The site on this carboxypeptidase regulatory-like domain-containing protein from Nostocales poses a problem of mixed chemistry. It combines a helical stretch rich in leucine and isoleucine, strands that display charged and aromatic groups close together, and loops full of glycine and glutamine. A binder has to cover the oily parts without leaving the polar ones cut off from both water and a partner.

The target sequence is: MKIQSLFLKLLPSLLILNTLALSYSPISANTTQNKAKFQPLSQKQALTINTISAQIFIHDIKNNPINNAQVILIGKNNTYLESLTDNNGIAEFNIKSQQNYTLLVAHPNFAGIIVRNFSPKKDSQKKLEHRGNVGSVIFPDSTGYIKGLKGRLNPILDTLYRTYIYADNIAVNGGQQQPVNFEIGKPLNLEDAEGSTMQITIRFAQGNTFLIEFLKPS

The starting design is a 70-residue minibinder with an N-terminal loop and two helices: GEKPWFYRFSDRFFEVLKQLNALIDEVHRRVVVAGRPPTEREYRYYRRRNEELSREFNALRERAAREADQ

In silico complex, binder last:
């Protein structure tokens, strides 16, 4: 619909203008700031937040280590920590002990893993499993490439929680007008300008971080 | 013959999109999280920057749509 297309084309501009409008009001400037925005960090509470080391062992169903797996912890305000597993299948992080994290794991030969409310002790090992011809990849900052397609993918989760994708030099679902709306868990059919095809499914989106599963072409 | 309808976005398009997202994050951090209204000078700066970037973004997006063989 043309109205929906206009909303998508105006999204960045509307988000900035709405934020400025809500914040800049001479009459109401003091009414919303008093309690909710005057939450000074307690010096004692800030000093009690501890950093701990977390190691995550990534392995297959036979307990063999999997090297070069992407391992990402997403924390508060959509910040992230990224590590690749080494030859022993180990990814290591320094995390805040009292902060909630979401764990993502991806590897081109395996289905991805999503663990909400990550626990360093309970989630110290994760098993990557094959699911047919599925591989996985994480785009930590919205943009990326998938091996086997020539072109750039830019999925977006906006501040209104809408999901859509810009794809450079890649036709989406038979050449739909871009940006193309998508749903988490529902496949997109991609074709690059050289005729290579791939089906992808975005399994997770938070902030600018996306976990994408892909099927190799037949 | 048959023409693929592939969008060809420039590197500048993605750079402008990145800068718009960074501006959104900066405004949120400095105004909303800090819990204070912007000064008049800050408001004018953010508004002008948003208008400049949004104008370029929309022009680049519309160009890519026109060139997508439609």
């Amino acid at each position: 619909m043309k109205i929906q297309s206009l909303f998508l084309k105006l999204l960045p501009s509307l988000l900035i203008l709405n934020t400025l409008a809500l914040s800049y009001s001479p009459i109401s400037a003091n009414t919303t700031q008093n309690k909710a925005k005057f939450q000074p960090l307690s010096q004692k509470q800030a000093l009690t937040i501890n950093t701990i080391s977390a190691q995550i062992f990534i392995h297959d169903i036979k307990n063999n280590p999997i090297n070069n797996a992407q391992v990402i912890l997403i924390g508060k305000n959509n910040t992230y920590l990224e590590s690749l597993t080494d030859n022993n299948g180990i990814a290591e992080f320094n995390i805040k002990s009292q902060q909630n994290y979401t764990l993502l794991v991806a590897h081109p030969n395996f289905a991805g893993i999503i663990v909400r409310n990550f626990s360093p002790k309970k989630d110290s090992q994760k098993k990557l499993e094959h699911r047919g011809n599925v591989g996985s990849v994480i785009f930590p900052d919205s943009t990326g490439y998938i091996k086997g397609l020539k072109g750039r993918l830019n999925p977006i989760l906006d501040t209104l929680y809408r999901t859509y994708i810009y794809a450079d030099n890649i036709a989406v679902n038979g050449g739909q007008q871009q940006p193309v709306n998508f749903e988490i868990g529902k496949p997109l059919n991609l074709e690059d300008a050289e005729g290579s095809t791939m089906q992808i499914t975005i399994r997770f989106a938070q902030g600018n971080t996306f976990l994408i599963e892909f099927l190799k072409p037949s | 013959g048959e023409k693929p309808w592939f969008y060809r976005f420039s590197d500048r398009f993605f750079e402008v999109l990145k800068q718009l997202n960074a501006l959104i994050d900066e405004v949120h951090r400095r105004v909303v999280v800090a819990g204070r209204p912007p000064t008049e000078r800050e408001y004018r700066y953010y508004r002008r920057r948003n208008e400049e970037l949004s104008r370029e973004f929309n022009a680049l997006r519309e160009r890519a749509a026109r060139e997508a063989d439609q």

All structures and effects described here come from computation, and none from experiment. Each variant is made from the best design so far, the incumbent, and compared with it.

Problem: What does L17E, a swap of leucine for glutamate in the binder's first helix, do?

Solution: Predicted binding is reduced. The leucine rests against target I156, whereas the variant cannot be placed reliably on the target. A carboxylate is probably a poor partner for that hydrocarbon side chain.

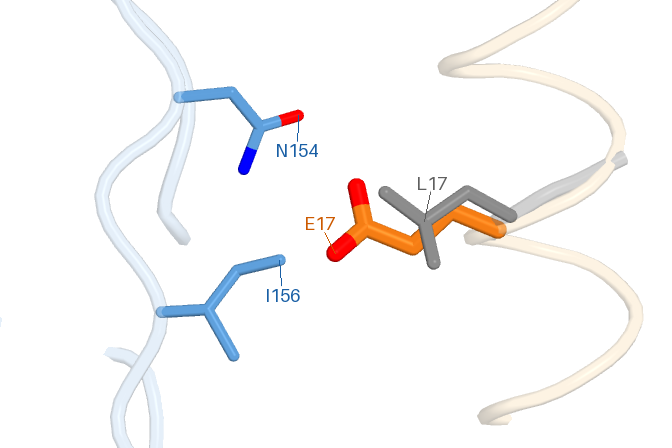
L17E is overlaid on the earlier pose near target N154 and I156, with the old side chain gray, the new one orange and target residues blue. Throughout, dashed lines are the polar contacts of just the one model drawn; the text counts only contacts that most of the models share.

Problem: How does Y46L, in the second helix, fare?

Solution: It comes out far behind in the prediction. Binder Y46 lies against target L20, and with leucine no dependable binding mode emerges. Hydrophobicity alone seems insufficient here, perhaps because the contact needs the reach and broad face of a ring.

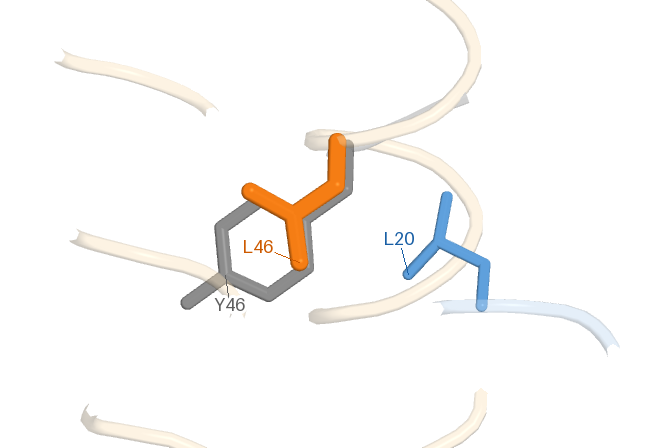
Y46L is superimposed on the earlier pose beside target L20.

Problem: What happens with F13L, in the first helix?

Solution: The edit is predicted to be strongly deleterious. Binder F13 meets target Y166, one aromatic side chain against another. The variant's placement is uncertain, but a branched leucine plausibly fits that tyrosine less well than a flat ring does.

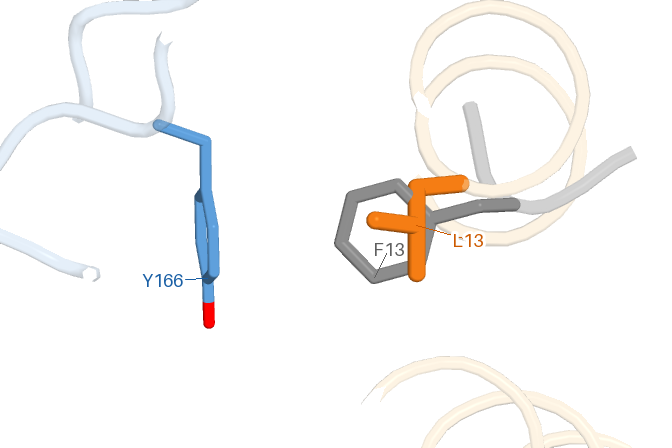
F13L is drawn on the earlier pose with target Y166.

Problem: What follows from L20R, further along the first helix?

Solution: The variant falls behind in the prediction. Binder L20 has no consistent partner on the target, and the arginine variant yields no trustworthy pose, so contacts do not explain the result. One possibility is that a long, charged group is unwelcome near the target's oily helix.

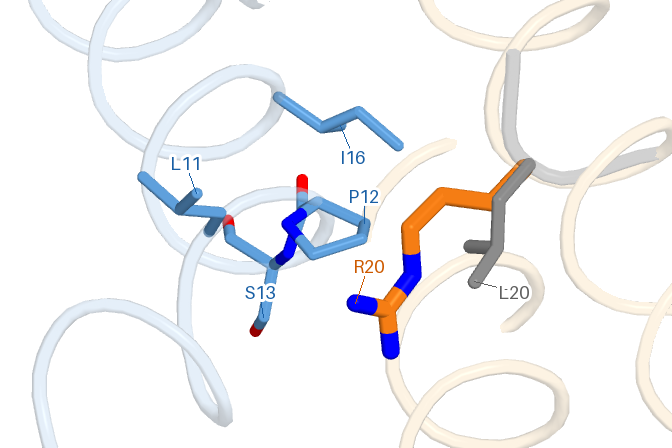
L20R is overlaid on the earlier pose near target L11, P12, S13 and I16.

Problem: How does R61Y, late in the second helix, affect the design?

Solution: Predicted binding is greatly improved, and this variant becomes the incumbent. The arginine only grazes target Y166. The tyrosine settles against target K9 and Y166 and hydrogen-bonds to the backbone of Q178, suggesting that a ring with a polar tip suits this spot. The binder also shifts, bringing its I24 against target P12, its F57 against target K9, and its S54 into a hydrogen bond with target S13.

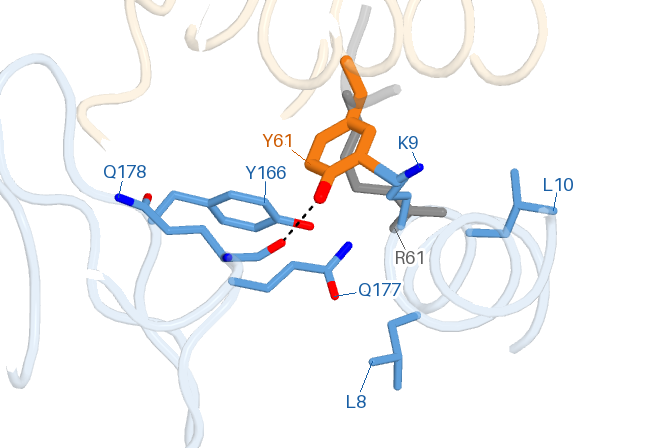
R61Y is shown with target residues including K9, Y166 and Q178.

Problem: With Y61 in place, what is the effect of F14E in the first helix?

Solution: Predicted binding drops sharply. Binder F14 lies across target R152, N154 and D168, and the glutamate variant has no reliable placement. Although glutamate could in principle pair with the arginine, it gives up the ring's surface and may repel the aspartate. A polar patch does not necessarily call for a polar partner.

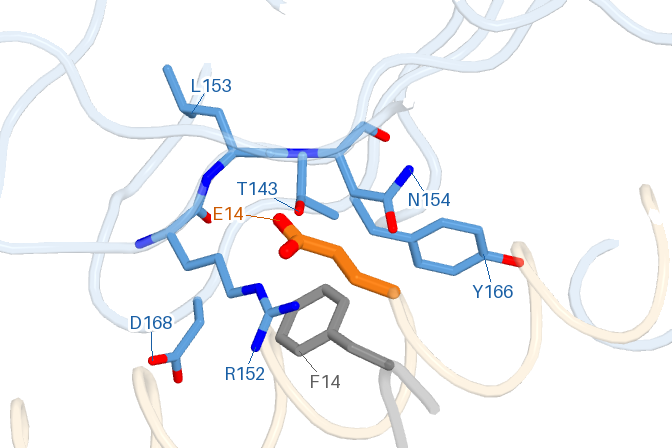
F14E is set on the earlier pose among target residues including R152, N154 and D168.

Problem: What comes of N21Y, also in the first helix?

Solution: This variant lands far behind in the prediction. Binder N21 makes only glancing contact with target I156, and where the tyrosine would sit is unresolved. The ring may be too bulky, since a light contact need not mean there is room to fill.

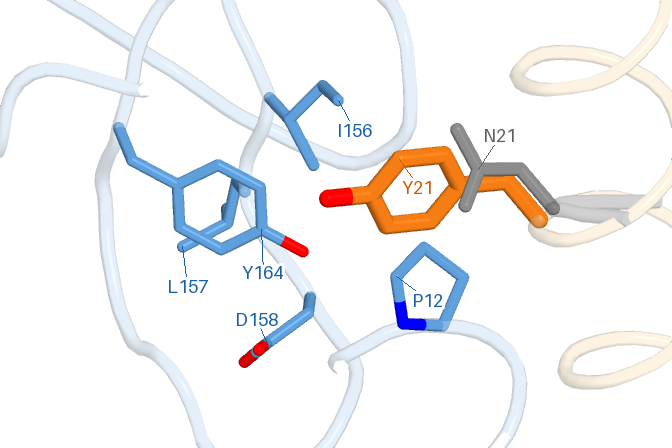
N21Y is overlaid on the earlier pose near target residues including P12, I156 and Y164.

Problem: How does the design respond to N50M, in the middle of the second helix?

Solution: The edit is predicted to be highly deleterious. Binder N50 hydrogen-bonds to target S13 and leans on I16, while the variant has no convincing pose. Methionine could suit the isoleucine, but it lacks the amide, whose hydrogen bond may help align the helices.

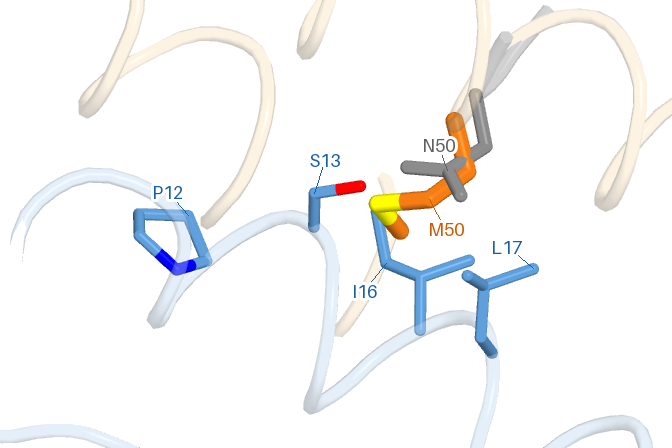
N50M is placed on the earlier pose with target P12, S13, I16 and L17.

Problem: What does L17D, an aspartate in the first helix, do?

Solution: Predicted binding is greatly reduced. In the incumbent, binder L17 touches both I156 and Y166 of the target, and the variant cannot be positioned with confidence. As with glutamate, the likely cost is taking a negative charge out of water next to largely nonpolar groups.

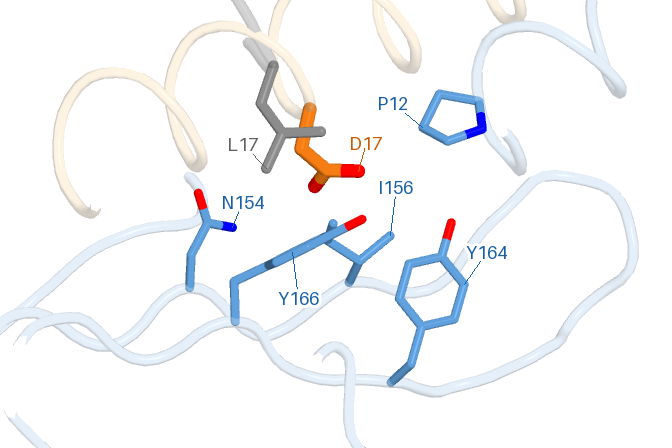
L17D is superimposed on the earlier pose near target residues including N154, I156 and Y166.

Problem: Where does P4S, in the binder's N-terminal loop, leave the design?

Solution: It ends up far behind in the prediction. The proline only brushes target A171, G174, G175 and E191, yet the serine variant has no dependable pose. Such light contacts hardly explain the loss. Proline restricts its own backbone, so it may hold the loop in a useful shape.

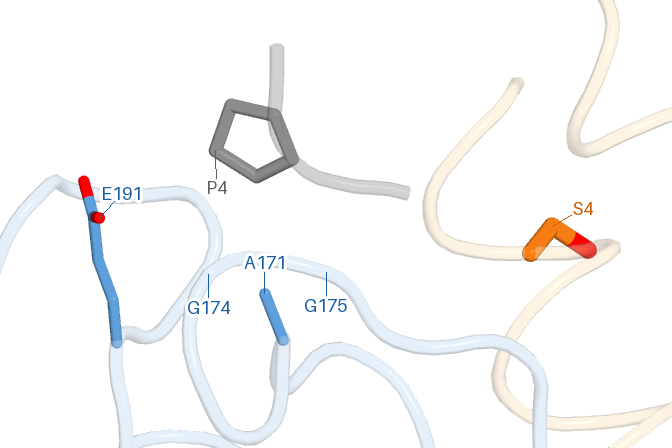
P4S is drawn on the earlier pose with target A171, G174, G175 and E191.

Problem: What about F6I, in the same loop?

Solution: The edit is predicted to be beneficial and joins R61Y in the incumbent. Phenylalanine contacts target I170, A171, D192 and A193, whereas isoleucine keeps both alanines and picks up N169. A compact, branched side chain may fit this surface more easily. The pose also moves, breaking the hydrogen bond from binder S54 to target S13 and parting binder F57 and Y61 from target K9, so the gain is hard to assign to one contact.

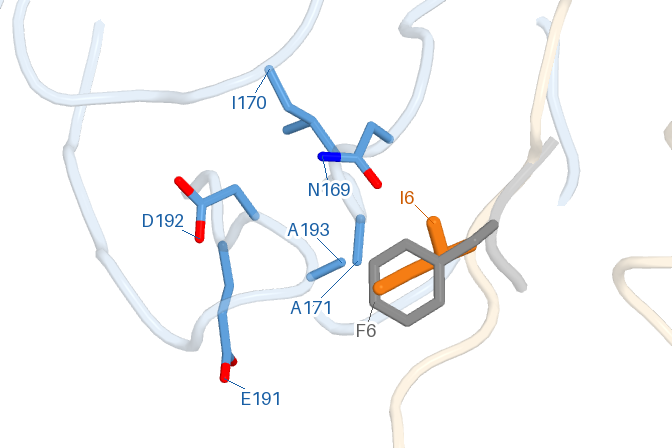
F6I is shown with target residues including N169, A171 and A193.

Problem: How does L17V, in the first helix, compare with this new incumbent?

Solution: Predicted binding is essentially unchanged, and leucine stays. It sits against target N154, I156 and Y166, while the shorter valine only skims the first two. The binder shifts, and its P37 meets target S28, which may compensate. Taken with the two acidic variants, this suggests that nonpolar character matters more here than exact size.

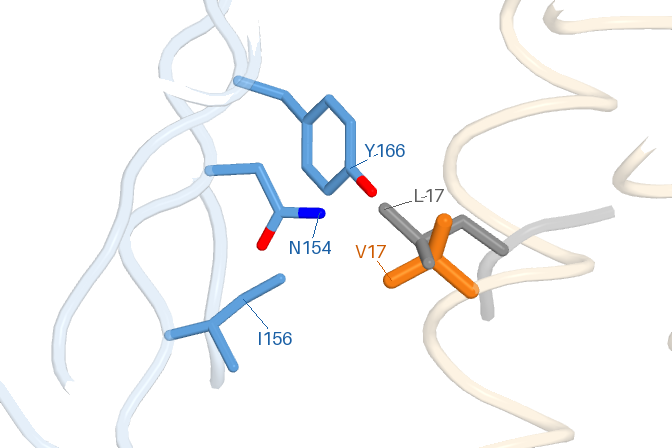
L17V appears beside target N154, I156 and Y166.

Problem: What happens when L20G removes a side chain from the first helix?

Solution: The edit is predicted to be neutral and is not kept. Leucine lightly touches target L11, and glycine just reaches target I16 in a shifted pose that brings binder N50 against target L17. The leucine seems dispensable, so the earlier setback with arginine probably reflects added charge or length.

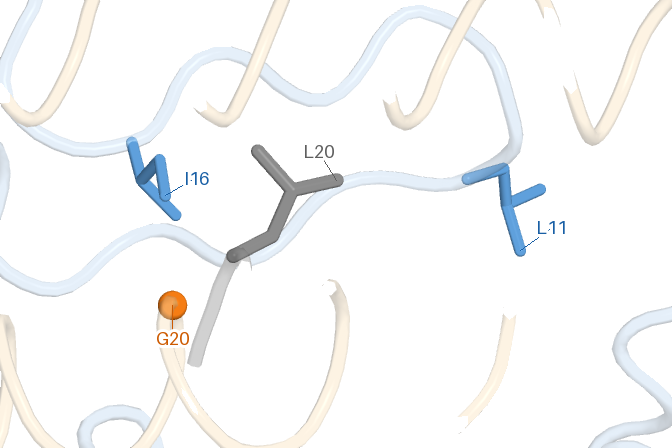
L20G is shown with target L11 and I16.

Problem: What is the effect of W5R, in the N-terminal loop?

Solution: The variant comes out ahead in the prediction and takes over as the incumbent. Tryptophan simply rests on target G175. Arginine keeps that contact, hydrogen-bonds to the G175 backbone and reaches target Q177. Glycine leaves its backbone accessible, which plausibly rewards a flexible hydrogen-bond donor. Nearby, binder P4 closes onto target G174 and E191, and binder F9 onto target Q178.

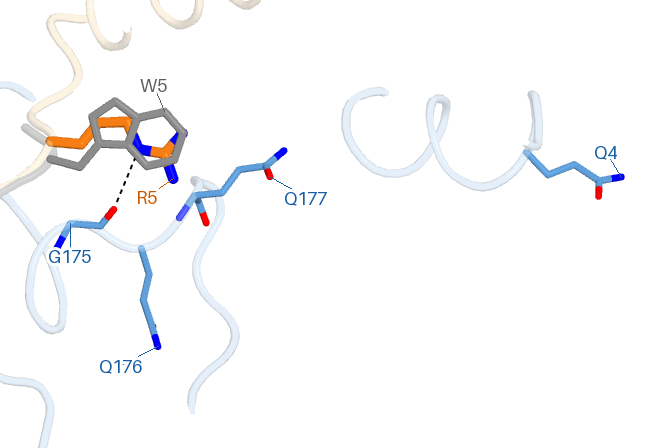
W5R appears with target Q4, G175, Q176 and Q177.

Problem: How does I6E, at the next loop position, fare?

Solution: It is predicted to be deleterious. Glutamate still touches target A171 and A193 but loses the isoleucine's contact with N169, and a new contact between binder I24 and target T159 does not make up the difference. The alanines' methyl groups offer a charge no partner, which probably favors a nonpolar residue.

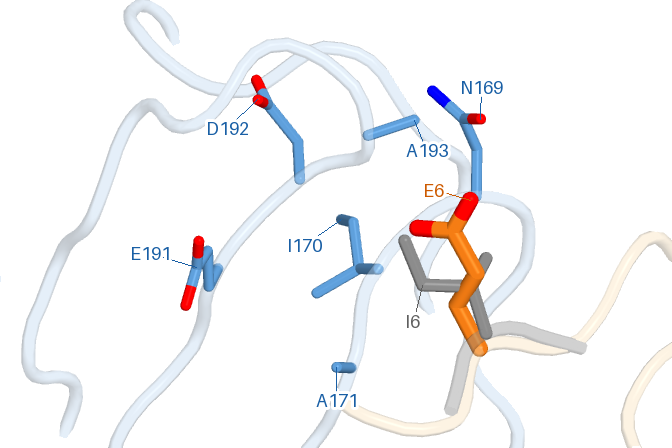
I6E is shown among target residues including N169, A171, E191 and A193.

Problem: What does F14R, an arginine in the first helix, do?

Solution: Predicted binding is reduced. Of the phenylalanine's partners, target R152, N154 and D168, arginine keeps only R152, which puts two positive charges close together. Binder N50 gains a hydrogen bond to target S13, but binder R5 loses its bond to target G175, binder K18 its salt bridge to target D141, and binder Y61 its contact with target Y166. With both charges faring worse, a neutral ring appears the better match for this patch.

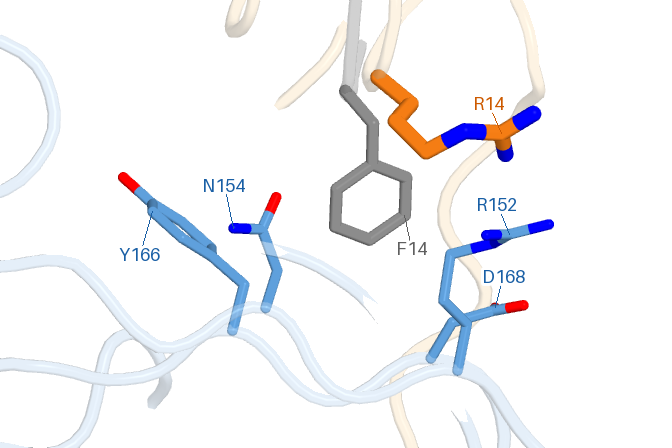
F14R is drawn with target R152, N154, Y166 and D168.

Problem: What results from Y43L, early in the second helix?

Solution: The variant is about level in the prediction, so the incumbent stands. Tyrosine and leucine both lie against target L20 and Y24. Nonpolar bulk apparently suffices here, unlike at binder positions 13 and 46.

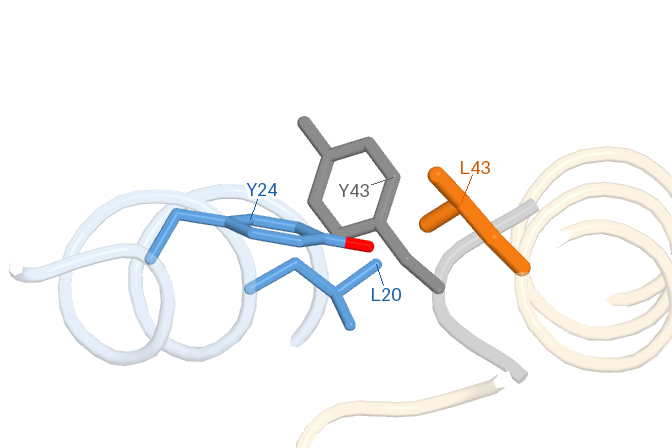
Y43L is shown beside target L20 and Y24.

The best design overall carries W5R, F6I and R61Y. Its interface is modelled with confidence, and its predicted binding is greatly improved over the start.

Its sequence is: GEKPRIYRFSDRFFEVLKQLNALIDEVHRRVVVAGRPPTEREYRYYRRRNEELSREFNALYERAAREADQ

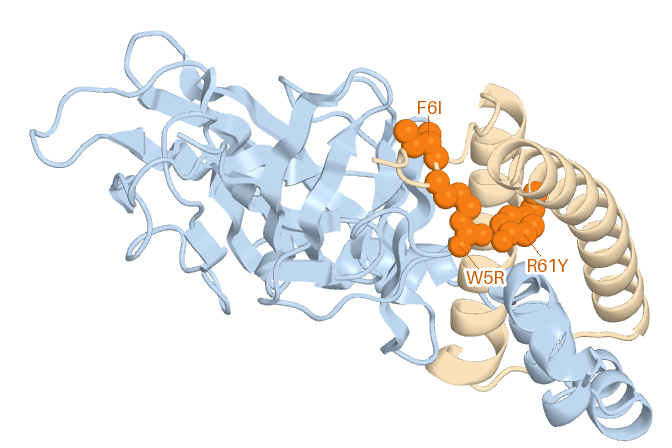
The final complex has the target in pale blue and the binder in pale orange, with side chains that differ from the start as orange spheres.

The predictions favor a binder that engages the target's loops, strands and helical stretch together. In the binder's loop, they prefer proline at 4, a hydrogen-bond donor such as arginine at 5, and a compact hydrophobe at 6. Binder Y7, R8 and F9 add modelled hydrogen bonds around target D168, N169 and Q178, and binder D11 and K18 form salt bridges with target R152 and D141, though no variant tests those positions.

Over the strands, the predictions favor aromatic rings at binder positions 13 and 14, a nonpolar side chain at 17, and a tyrosine at 61 that can both pack and bond to the target's backbone. Along the target's helical stretch, they favor tyrosine at binder position 46 and asparagine at 50, while 43 accepts leucine and 20 accepts glycine. The changes to avoid, as predicted, are acids at 6 and 17, either charge at 14, arginine at 20, a bulky ring at 21, and giving up the proline at 4, the amide at 50 or the rings at 13 and 46.